# Stepwise swaps in a minibinder against GroES

The target was the bacterial co-chaperonin GroES.

Target sequence: MKLVPLSDRVVLKQCEAEETTKSGIILTSSAQEKPQEAEVIAVGPGGMVDGKEVTMQVKTGQKVIYSKYAGTEVKLDGEEYIIVRQSDILAVVE

Starting binder sequence: MKRFSNEEDRRELLKLLARTLRRNLRAGKGSVRINEIAFEDDPELLREFERLKREVLREFREKS

A model of the two together, with the target as the first chain:
């Protein structure tokens, strides 16, 4: 089963970057938040969005930095994805 | 309207950019391309991202 984004949406999967102390000290919730780095899994076709033509600037397989306050988390078969707008992607790691 | 008006959030984003860029450069990989359309409502943050990228790249070249 796969996610197929529409318009200017991009499907991301967060990179593995969890931190846990060996001493059993519980990290704060902010320290346990998912990193804002992710891999692009799928890219929407772009097109007309809000009266503007949008050309997609990212490609499947690239790593990106995105805004953690935007996007919708989706869980599929035990794996977590995040759907964002392209404007929520801040930088592309090359 | 500014997306990241909270100074703590802006600082955390800049730290993430710097950390990611340094990690990538140390691994012998490419740089980081800033997505300008994400900053249409906050051009000052775009300039901060660009400045930080230049500083990290300069720092890396001077130490290599």
């Amino acid at each position: 089963m796969k996610l197929v984004p529409l318009s200017d949406r991009v499907v991301l999967k967060q990179c593995e970057a969890e931190e846990t102390t060996k001493s059993g000290i519980i990290l704060t919730s902010s320290a346990q938040e998912k990193p804002q780095e992710a891999e692009v899994i799928a890219v929407g076709p772009g097109g007309m969005v809000d009266g503007k033509e949008v050309t997609m600037q990212v490609k499947t397989g690239q790593k990106v930095i995105y805004s953690k306050y935007a996007g919708t988390e989706v869980k599929l078969d035990g794996e977590e994805y995040i759907i964002v707008r392209q404007s929520d992607i801040l930088a592309v790691v090359e | 309207m500014k997306r990241f008006s909270n100074e703590e959030d802006r600082r955390e984003l800049l730290k993430l950019l710097a950390r990611t860029l340094r990690r990538n450069l140390r691994a012998g990989k490419g740089s980081v391309r800033i997505n300008e359309i994400a900053f249409e409502d906050d051009p000052e943050l775009l300039r901060e991202f660009e400045r930080l990228k230049r500083e990290v790249l300069r720092e890396f070249r001077e130490k290599s």

All structures and binding effects described here were computed, not measured.

## 1. L13F, L16F, E40Y and F49I

In the starting binder, Leu13 and Phe49, on separate helices, rested against target Leu90. Binder Leu16 met target Gln36 and Ile65, and Glu40 grazed target Lys52. Predicted affinity for this candidate was lower than for the starting design, which was retained. No reliable pose emerged, so contacts could not explain the loss.

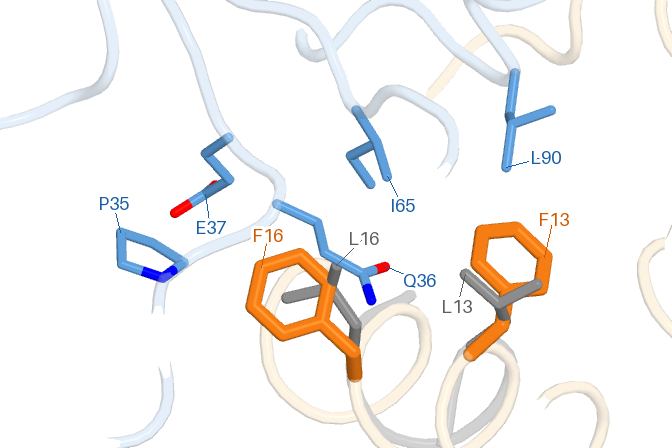
L16F and L13F near target Pro35, Gln36, Ile65 and Leu90, with old side chains gray, new ones orange and target residues blue. Only one of the repeated predictions is pictured each time, with dashes for its possible hydrogen bonds; only those that persist from model to model count as bonds in the text.

## 2. R3E, S31A, R33L and F49W

Arg33, on the binder's strand, paired backbones with target Val92, hydrogen-bonded to the Gln57 backbone and formed a salt bridge with Glu94. Binder Ser31 paired with target Glu94, Phe49 met target Leu90, and Arg3 grazed target Ser67. These swaps brought a large predicted impairment of binding and were dropped. The complex could not be modelled confidently; removing the Arg33 salt bridge was one plausible cause.

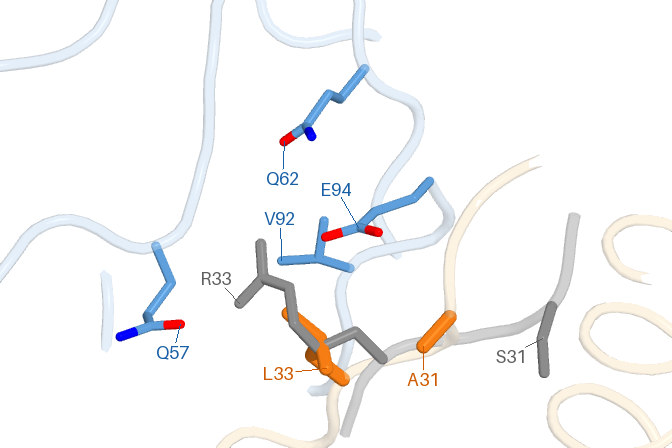
R33L and S31A beside target Gln57, Gln62, Val92 and Glu94.

## 3. F4L, L16P, V32A and R33K

Binder Phe4 lightly touched target Ser67 and Leu90, while Leu16 met target Gln36 and Ile65. Strand residues Val32 and Arg33 lay along target Val92 to Glu94. The swaps made predicted binding weaker and were discarded. No dependable pose resulted. Proline may have disrupted the first helix, although the shortened strand side chains could also have mattered.

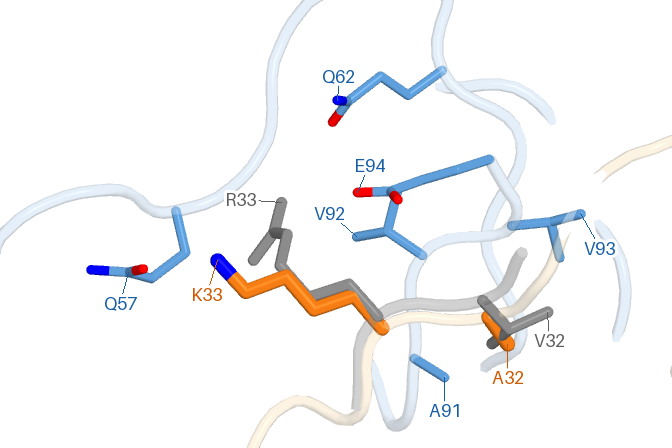
R33K and V32A with target Gln57 and Ala91 to Glu94.

## 4. L13F and G30L

Binder Leu13 contacted target Leu90, and loop residue Gly30 skimmed target Glu94. As a result of these swaps, predicted affinity decreased sharply, leaving the starting design in place. The binder could not be placed reliably. Phenylalanine may have crowded the helix face, or leucine may have strained the loop.

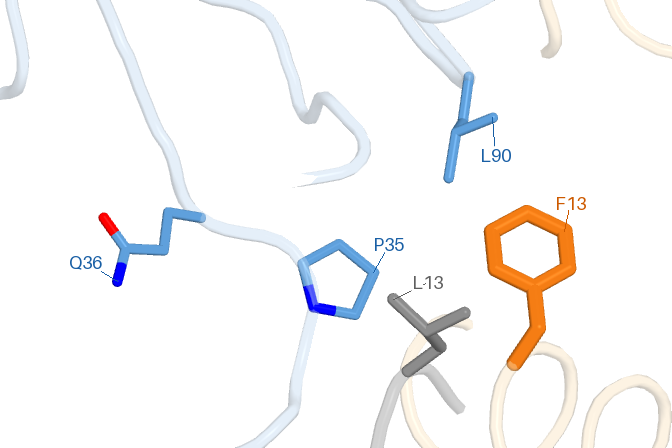
L13F near target Pro35, Gln36 and Leu90.

## 5. L16F and I37E

Leu16, on the binder's first helix, lay against target Gln36 and Ile65, and loop residue Ile37 against target Gln86. This candidate had higher predicted affinity and became the best design so far.

Phe16 kept both contacts and added target Pro35, while binder Glu37 settled on target Ser87. Binder Phe4 also reached target Glu33, though Asn35 and Ala38 lost some packing. An aromatic ring plausibly covered the nonpolar proline and isoleucine more fully, and glutamate may have suited its polar surroundings. Neither swap was tested alone.

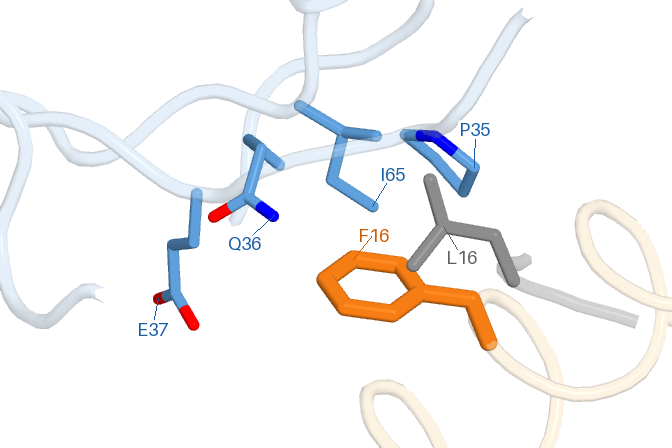
L16F beside target Pro35, Gln36, Glu37 and Ile65.

## 6. G30P and S31G

In the loop before the binder's strand, Gly30 grazed target Glu94 and Ser31 paired with its backbone. The swaps had no net effect on predicted binding and were not adopted. Pro30 leaned on target Glu94, Gly31 preserved the hydrogen bond, and Val32 regained packing with target Val93. A bond between backbones needs no side chain, which probably made serine dispensable.

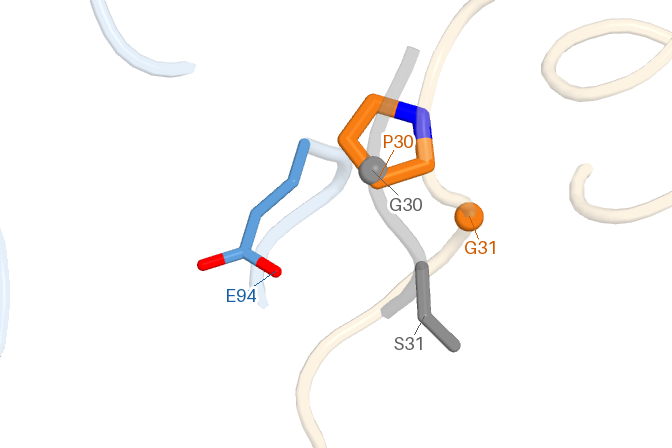
S31G and G30P next to target Glu94.

## 7. F4V, F16V, N24H and N35Y

Binder Phe4 contacted target Glu33, Ser67 and Leu90, Phe16 covered the target's Pro35 patch, and Asn24 grazed target Val93 and Glu94. Binder Asn35 hydrogen-bonded to the target backbone at Gln86, Ile89 and Leu90. The swaps weakened predicted binding and were rejected.

The pose shifted, with Tyr35 against target Gln57 and Gln86 and His24 against target Val93. Val4 made no lasting contact, and Val16 retained only target Gln36. Shrinking both rings probably cost packing, though the bulky tyrosine may have contributed.

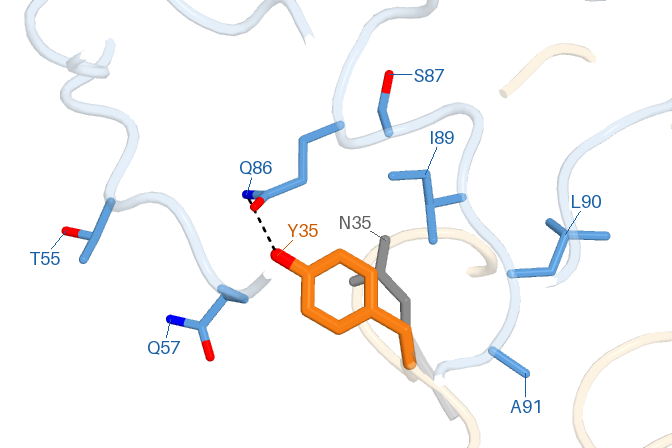
N35Y among target Gln57, Gln86, Ile89 and Leu90.

## 8. R3N, D9S, N24M and I34L

Binder Arg3 formed a salt bridge with target Asp88, and Asp9 hydrogen-bonded to the target's Glu33 backbone. Binder Asn24 and Ile34 made only glancing contacts. Predicted affinity decreased as a result of the swaps, and none was kept.

Met24 reached target Val93 and Leu34 remained marginal, but Asn3 and Ser9 disengaged, and Phe4 lost target Ser67 and Leu90. The shorter, neutral side chains may have loosened the binder's N-terminal region.

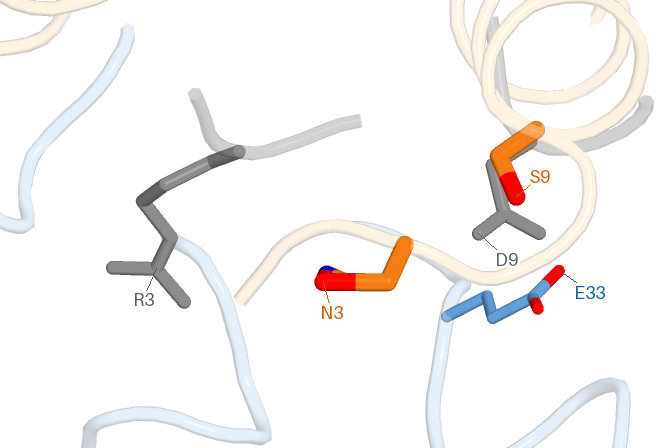
R3N and D9S near target Glu33, with the old binder overlaid on the new pose.

## 9. D9E, E12N, R33F and I34R

On the binder's first helix, Asp9 engaged target Glu33 and Glu12 skimmed target Pro35. On its strand, Arg33 held target Gln57, Val92 and Glu94, and Ile34 brushed target Leu90 and Ala91. Predicted affinity was far lower than for the best design so far, which stood. No trustworthy pose was obtained. Losing the salt bridge and placing a charge beside nonpolar target residues were both possible causes.

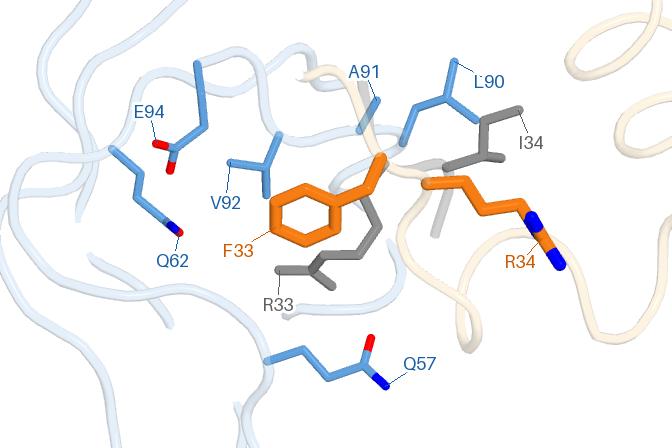
R33F and I34R with target Gln57, Leu90, Ala91, Val92 and Glu94.

## 10. N24Q, G30P, S31G and N35L

Binder Asn24 and Gly30 lightly touched the target's C-terminal end, where Ser31 paired with target Glu94. Binder Asn35 bonded to the target backbone at Gln86, Ile89 and Leu90. What followed was an enhancement of predicted binding, and all four swaps were carried forward.

Leu35 kept the backbone bond to target Leu90 and exchanged the others for packing against target Ile89, Leu90 and Val92. Gln24 reached target Val93 and bonded to the Glu94 backbone. Since G30P and S31G had been neutral as a pair, the gain probably came from leucine's hydrophobic fit, glutamine's longer reach, or both.

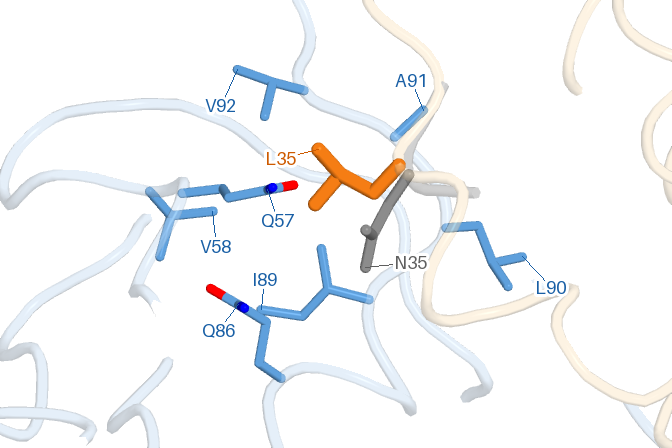
N35L among target Val58, Ile89, Leu90 and Val92.

## 11. R3E, G31Y, R33Q and E37I

Binder Arg3 and Arg33 formed salt bridges with target Asp88 and Glu94, respectively. Binder Gly31 paired with target Glu94, and binder Glu37 engaged target Gln86 and Ser87. The swaps made predicted binding much weaker and were dropped.

Tyr31 and Gln33 preserved the backbone pairing, but both salt bridges vanished. Ile37 lacked the bond to target Gln86, and binder Phe4 lost much of its packing. Backbone pairing apparently could not compensate for the missing side-chain interactions.

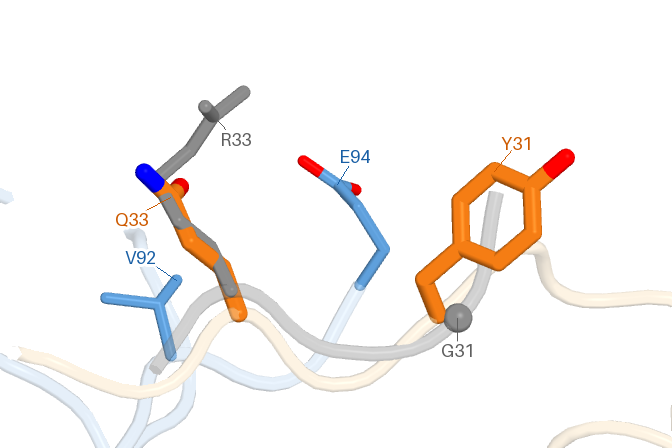
R33Q and G31Y beside target Val92 and Glu94.

## 12. F4Y and K15R

Binder Phe4 nestled among target Glu33, Lys34, Ser67 and Leu90, whereas helix residue Lys15 had no stable partner on the target. Predicted affinity held after the swaps, which were not kept. Tyr4 gained a hydrogen bond to target Ser67 but lost Lys34, perhaps an even exchange. Binder Arg15 stayed uninvolved.

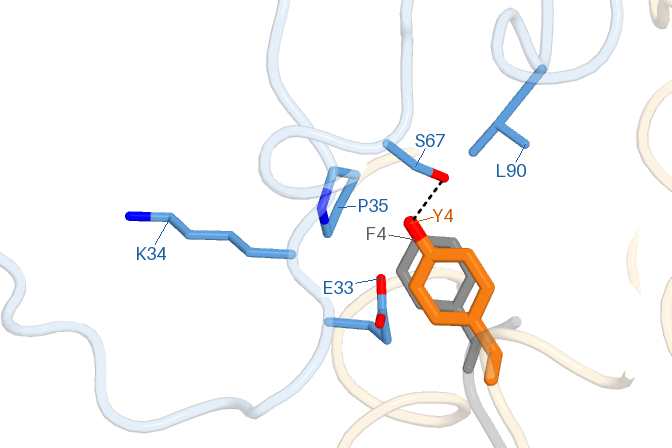
F4Y among target Glu33, Lys34, Pro35, Ser67 and Leu90.

## 13. M1S, T20I, K29R and V32I

Thr20, on the binder's first helix, sat against target Ile65 and Val93. Binder Lys29 and Val32 grazed the target's C-terminal segment, and Met1 made no lasting contact. The candidate had higher predicted affinity and became the best design so far.

Ile20 met the same partners as threonine, Arg29 lay against target Glu94, and Arg33 recovered its bond to target Gln57. Binder Ser1 and Ile32 added no firm contact. Isoleucine plausibly matched the nonpolar patch better, and arginine suited the acidic terminus, but their contributions were not separated.

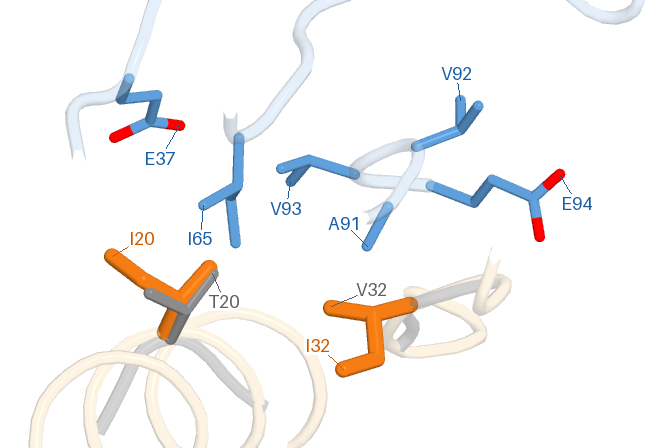
T20I and V32I near target Glu37, Ile65 and Ala91 to Glu94.

## 14. F4Y, E8N, L17M and L35F

Binder Phe4 contacted target Glu33 to Pro35, Ser67 and Leu90. Binder Glu8 skimmed target Ser30, Leu17 met target Ile65, and Leu35 fitted against target Ile89, Leu90 and Val92. The swaps impaired predicted binding and were discarded.

Phe35 reached target Gln57 and Val58 but stopped packing against Leu90. Tyr4 moved to target Lys68 and Tyr69, Asp9 exchanged target Glu33 for Tyr69, and Met17 kept target Ile65. As F4Y had been tolerated earlier, an oversized ring at position 35 was a reasonable suspect.

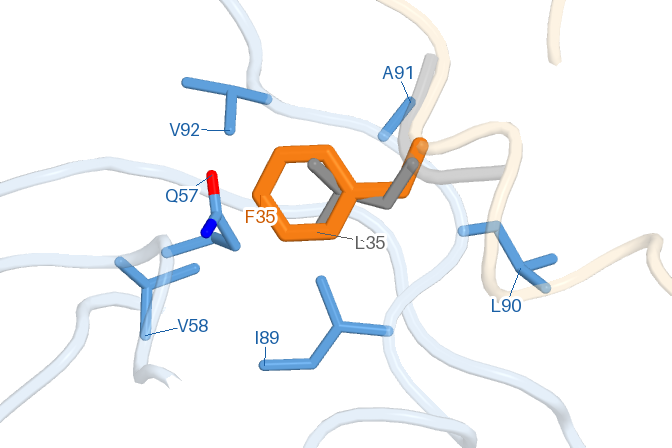
L35F among target Gln57, Val58, Ile89, Leu90 and Val92.

## 15. E8R, I32G, E37D and E40Q

Binder Glu8 and Ile32 touched the target only lightly. Binder Glu37 bonded to target Gln86, and Glu40 formed a salt bridge with target Lys52. The swaps left predicted binding essentially no different and were not adopted.

Both polar interactions disappeared, Arg8 found no partner, and Gly32 remained marginal, while binder Phe49 gained target Ala91. These side chains probably contributed little, unless opposing effects cancelled.

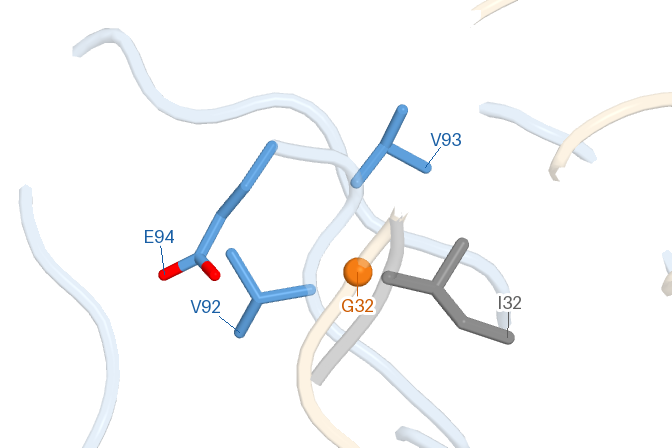
I32G beside target Val92, Val93 and Glu94.

## 16. K2P and F4Y

In the binder's N-terminal loop, Lys2 had no stable target contact, and Phe4 lay between target Glu33 to Pro35, Ser67 and Leu90. Predicted affinity held, and the best design so far was unchanged. Tyr4 bonded to the target's Lys68 backbone and rested on Tyr69, while Asp9 lost target Glu33 and Pro2 stayed free. The new contacts seemed to offset those surrendered.

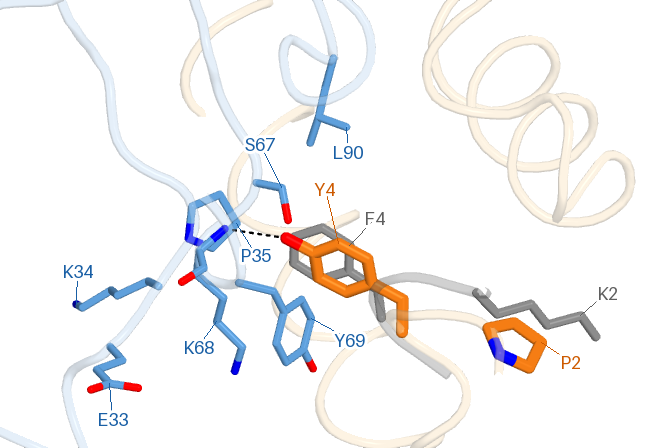
F4Y and K2P with target Glu33, Ser67, Lys68 and Tyr69.

## 17. F4Y and S64Q

Binder Phe4, seated beside target Pro35 and Ser67, was this time swapped together with the binder's unengaged last residue, Ser64. Predicted affinity was similar to that of the best design so far, which was retained. Tyr4 again met target Lys68 and Tyr69, and Asp9 left target Glu33 for the same pair. Binder Gln64 stayed free. This region appeared to have alternative arrangements of comparable value.

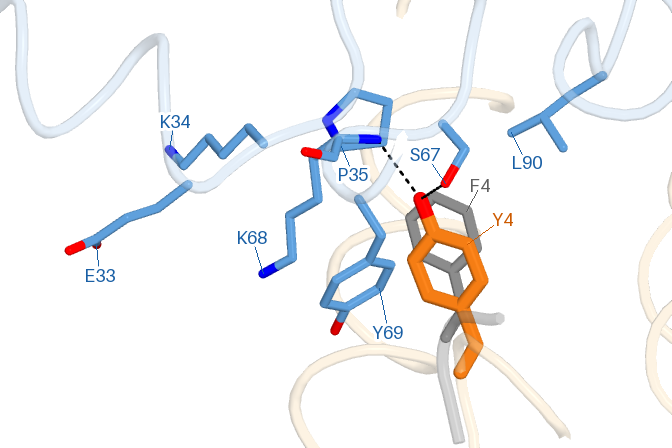
F4Y near target Pro35, Ser67, Lys68 and Tyr69.

## 18. K2P and L17M

Binder Lys2 was unengaged, and Leu17 touched target Ile65 from the first helix. The swaps had no net predicted effect and were not kept. Met17 preserved that contact and Pro2 made none, although Phe4 lost target Lys34. Either aliphatic side chain seemed adequate at position 17, which strengthened the suspicion of L35F in candidate 14.

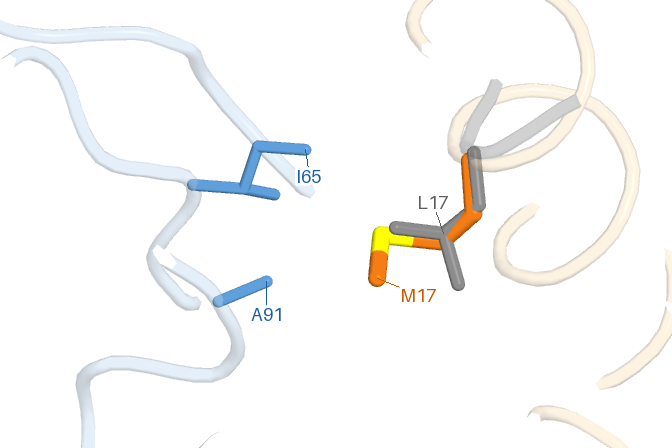
L17M beside target Ile65 and Ala91.

## 19. R3E, I34M, L35A and F39Y

Binder Arg3 hydrogen-bonded to target Ser67, and Leu35 contacted target Ile89, Leu90 and Val92. Binder Phe39 rested on target Leu90, which Ile34 only brushed. The swaps made predicted binding weaker and were rejected.

Ala35 no longer reached target Val92, and binder Phe4 lost much of its packing, although Glu3 still bonded to target Ser67. Met34 gained target Ala91, and Tyr39 bonded to the target's Leu90 backbone. The lost packing probably outweighed these additions.

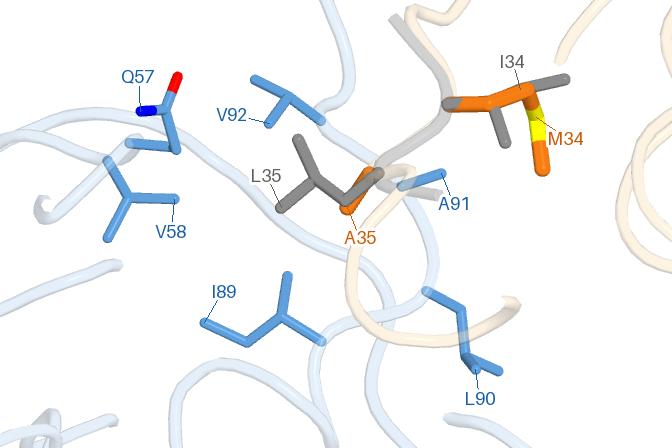
L35A and I34M with target Ile89, Leu90, Ala91 and Val92.

## Final design and predicted preferences

Candidate 13 was the overall best, with far better predicted binding than the start and a confidently modelled interface. It carried M1S, L16F, T20I, N24Q, K29R, G30P, S31G, V32I, N35L and I37E.

Final sequence: SKRFSNEEDRRELLKFLARILRRQLRAGRPGIRILEEAFEDDPELLREFERLKREVLREFREKS

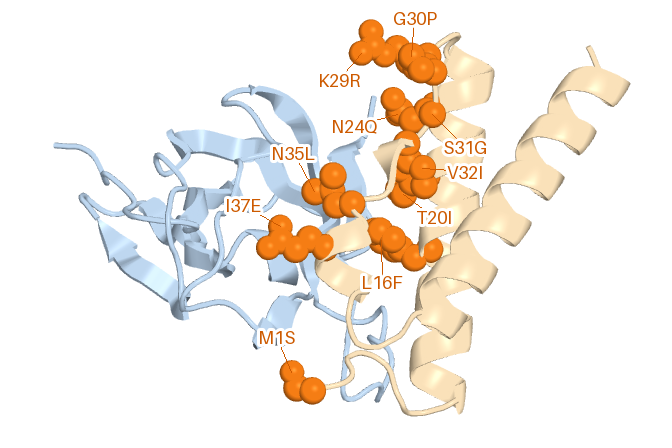
The final complex, with the target pale blue, the binder pale orange and side chains that differ from the start as orange spheres.

The predictions favored a binder that paired its backbone, at positions 31, 33 and 35, with target Glu94, Val92 and Leu90 while covering the adjacent nonpolar surface. The best combination placed aromatic Phe16 over target Pro35 and Ile65, aliphatic Ile20 on target Ile65 and Val93, and medium-sized Leu35 against target Ile89, Leu90 and Val92. Long polar or basic binder side chains, Gln24, Arg29 and Arg33, surrounded target Glu94. Near the binder's N-terminus, the predictions favored Arg3, Asp9 and either phenylalanine or tyrosine at position 4.

Every candidate that replaced binder Arg33, even with lysine, fared worse, as did all that replaced Arg3, Asp9 or Ile34. Predicted losses also accompanied phenylalanine at 13, valine or leucine at 4, proline or valine at 16, and alanine or an aromatic ring at 35. Because the swaps came in groups, these cautions remained inferences. Binder positions 2, 15, 17, 32, 37, 40 and 64 each tolerated some change, so the predictions chiefly favored preserving the backbone pairing, its Arg33 salt bridge and the closely fitted hydrophobic side chains beside it.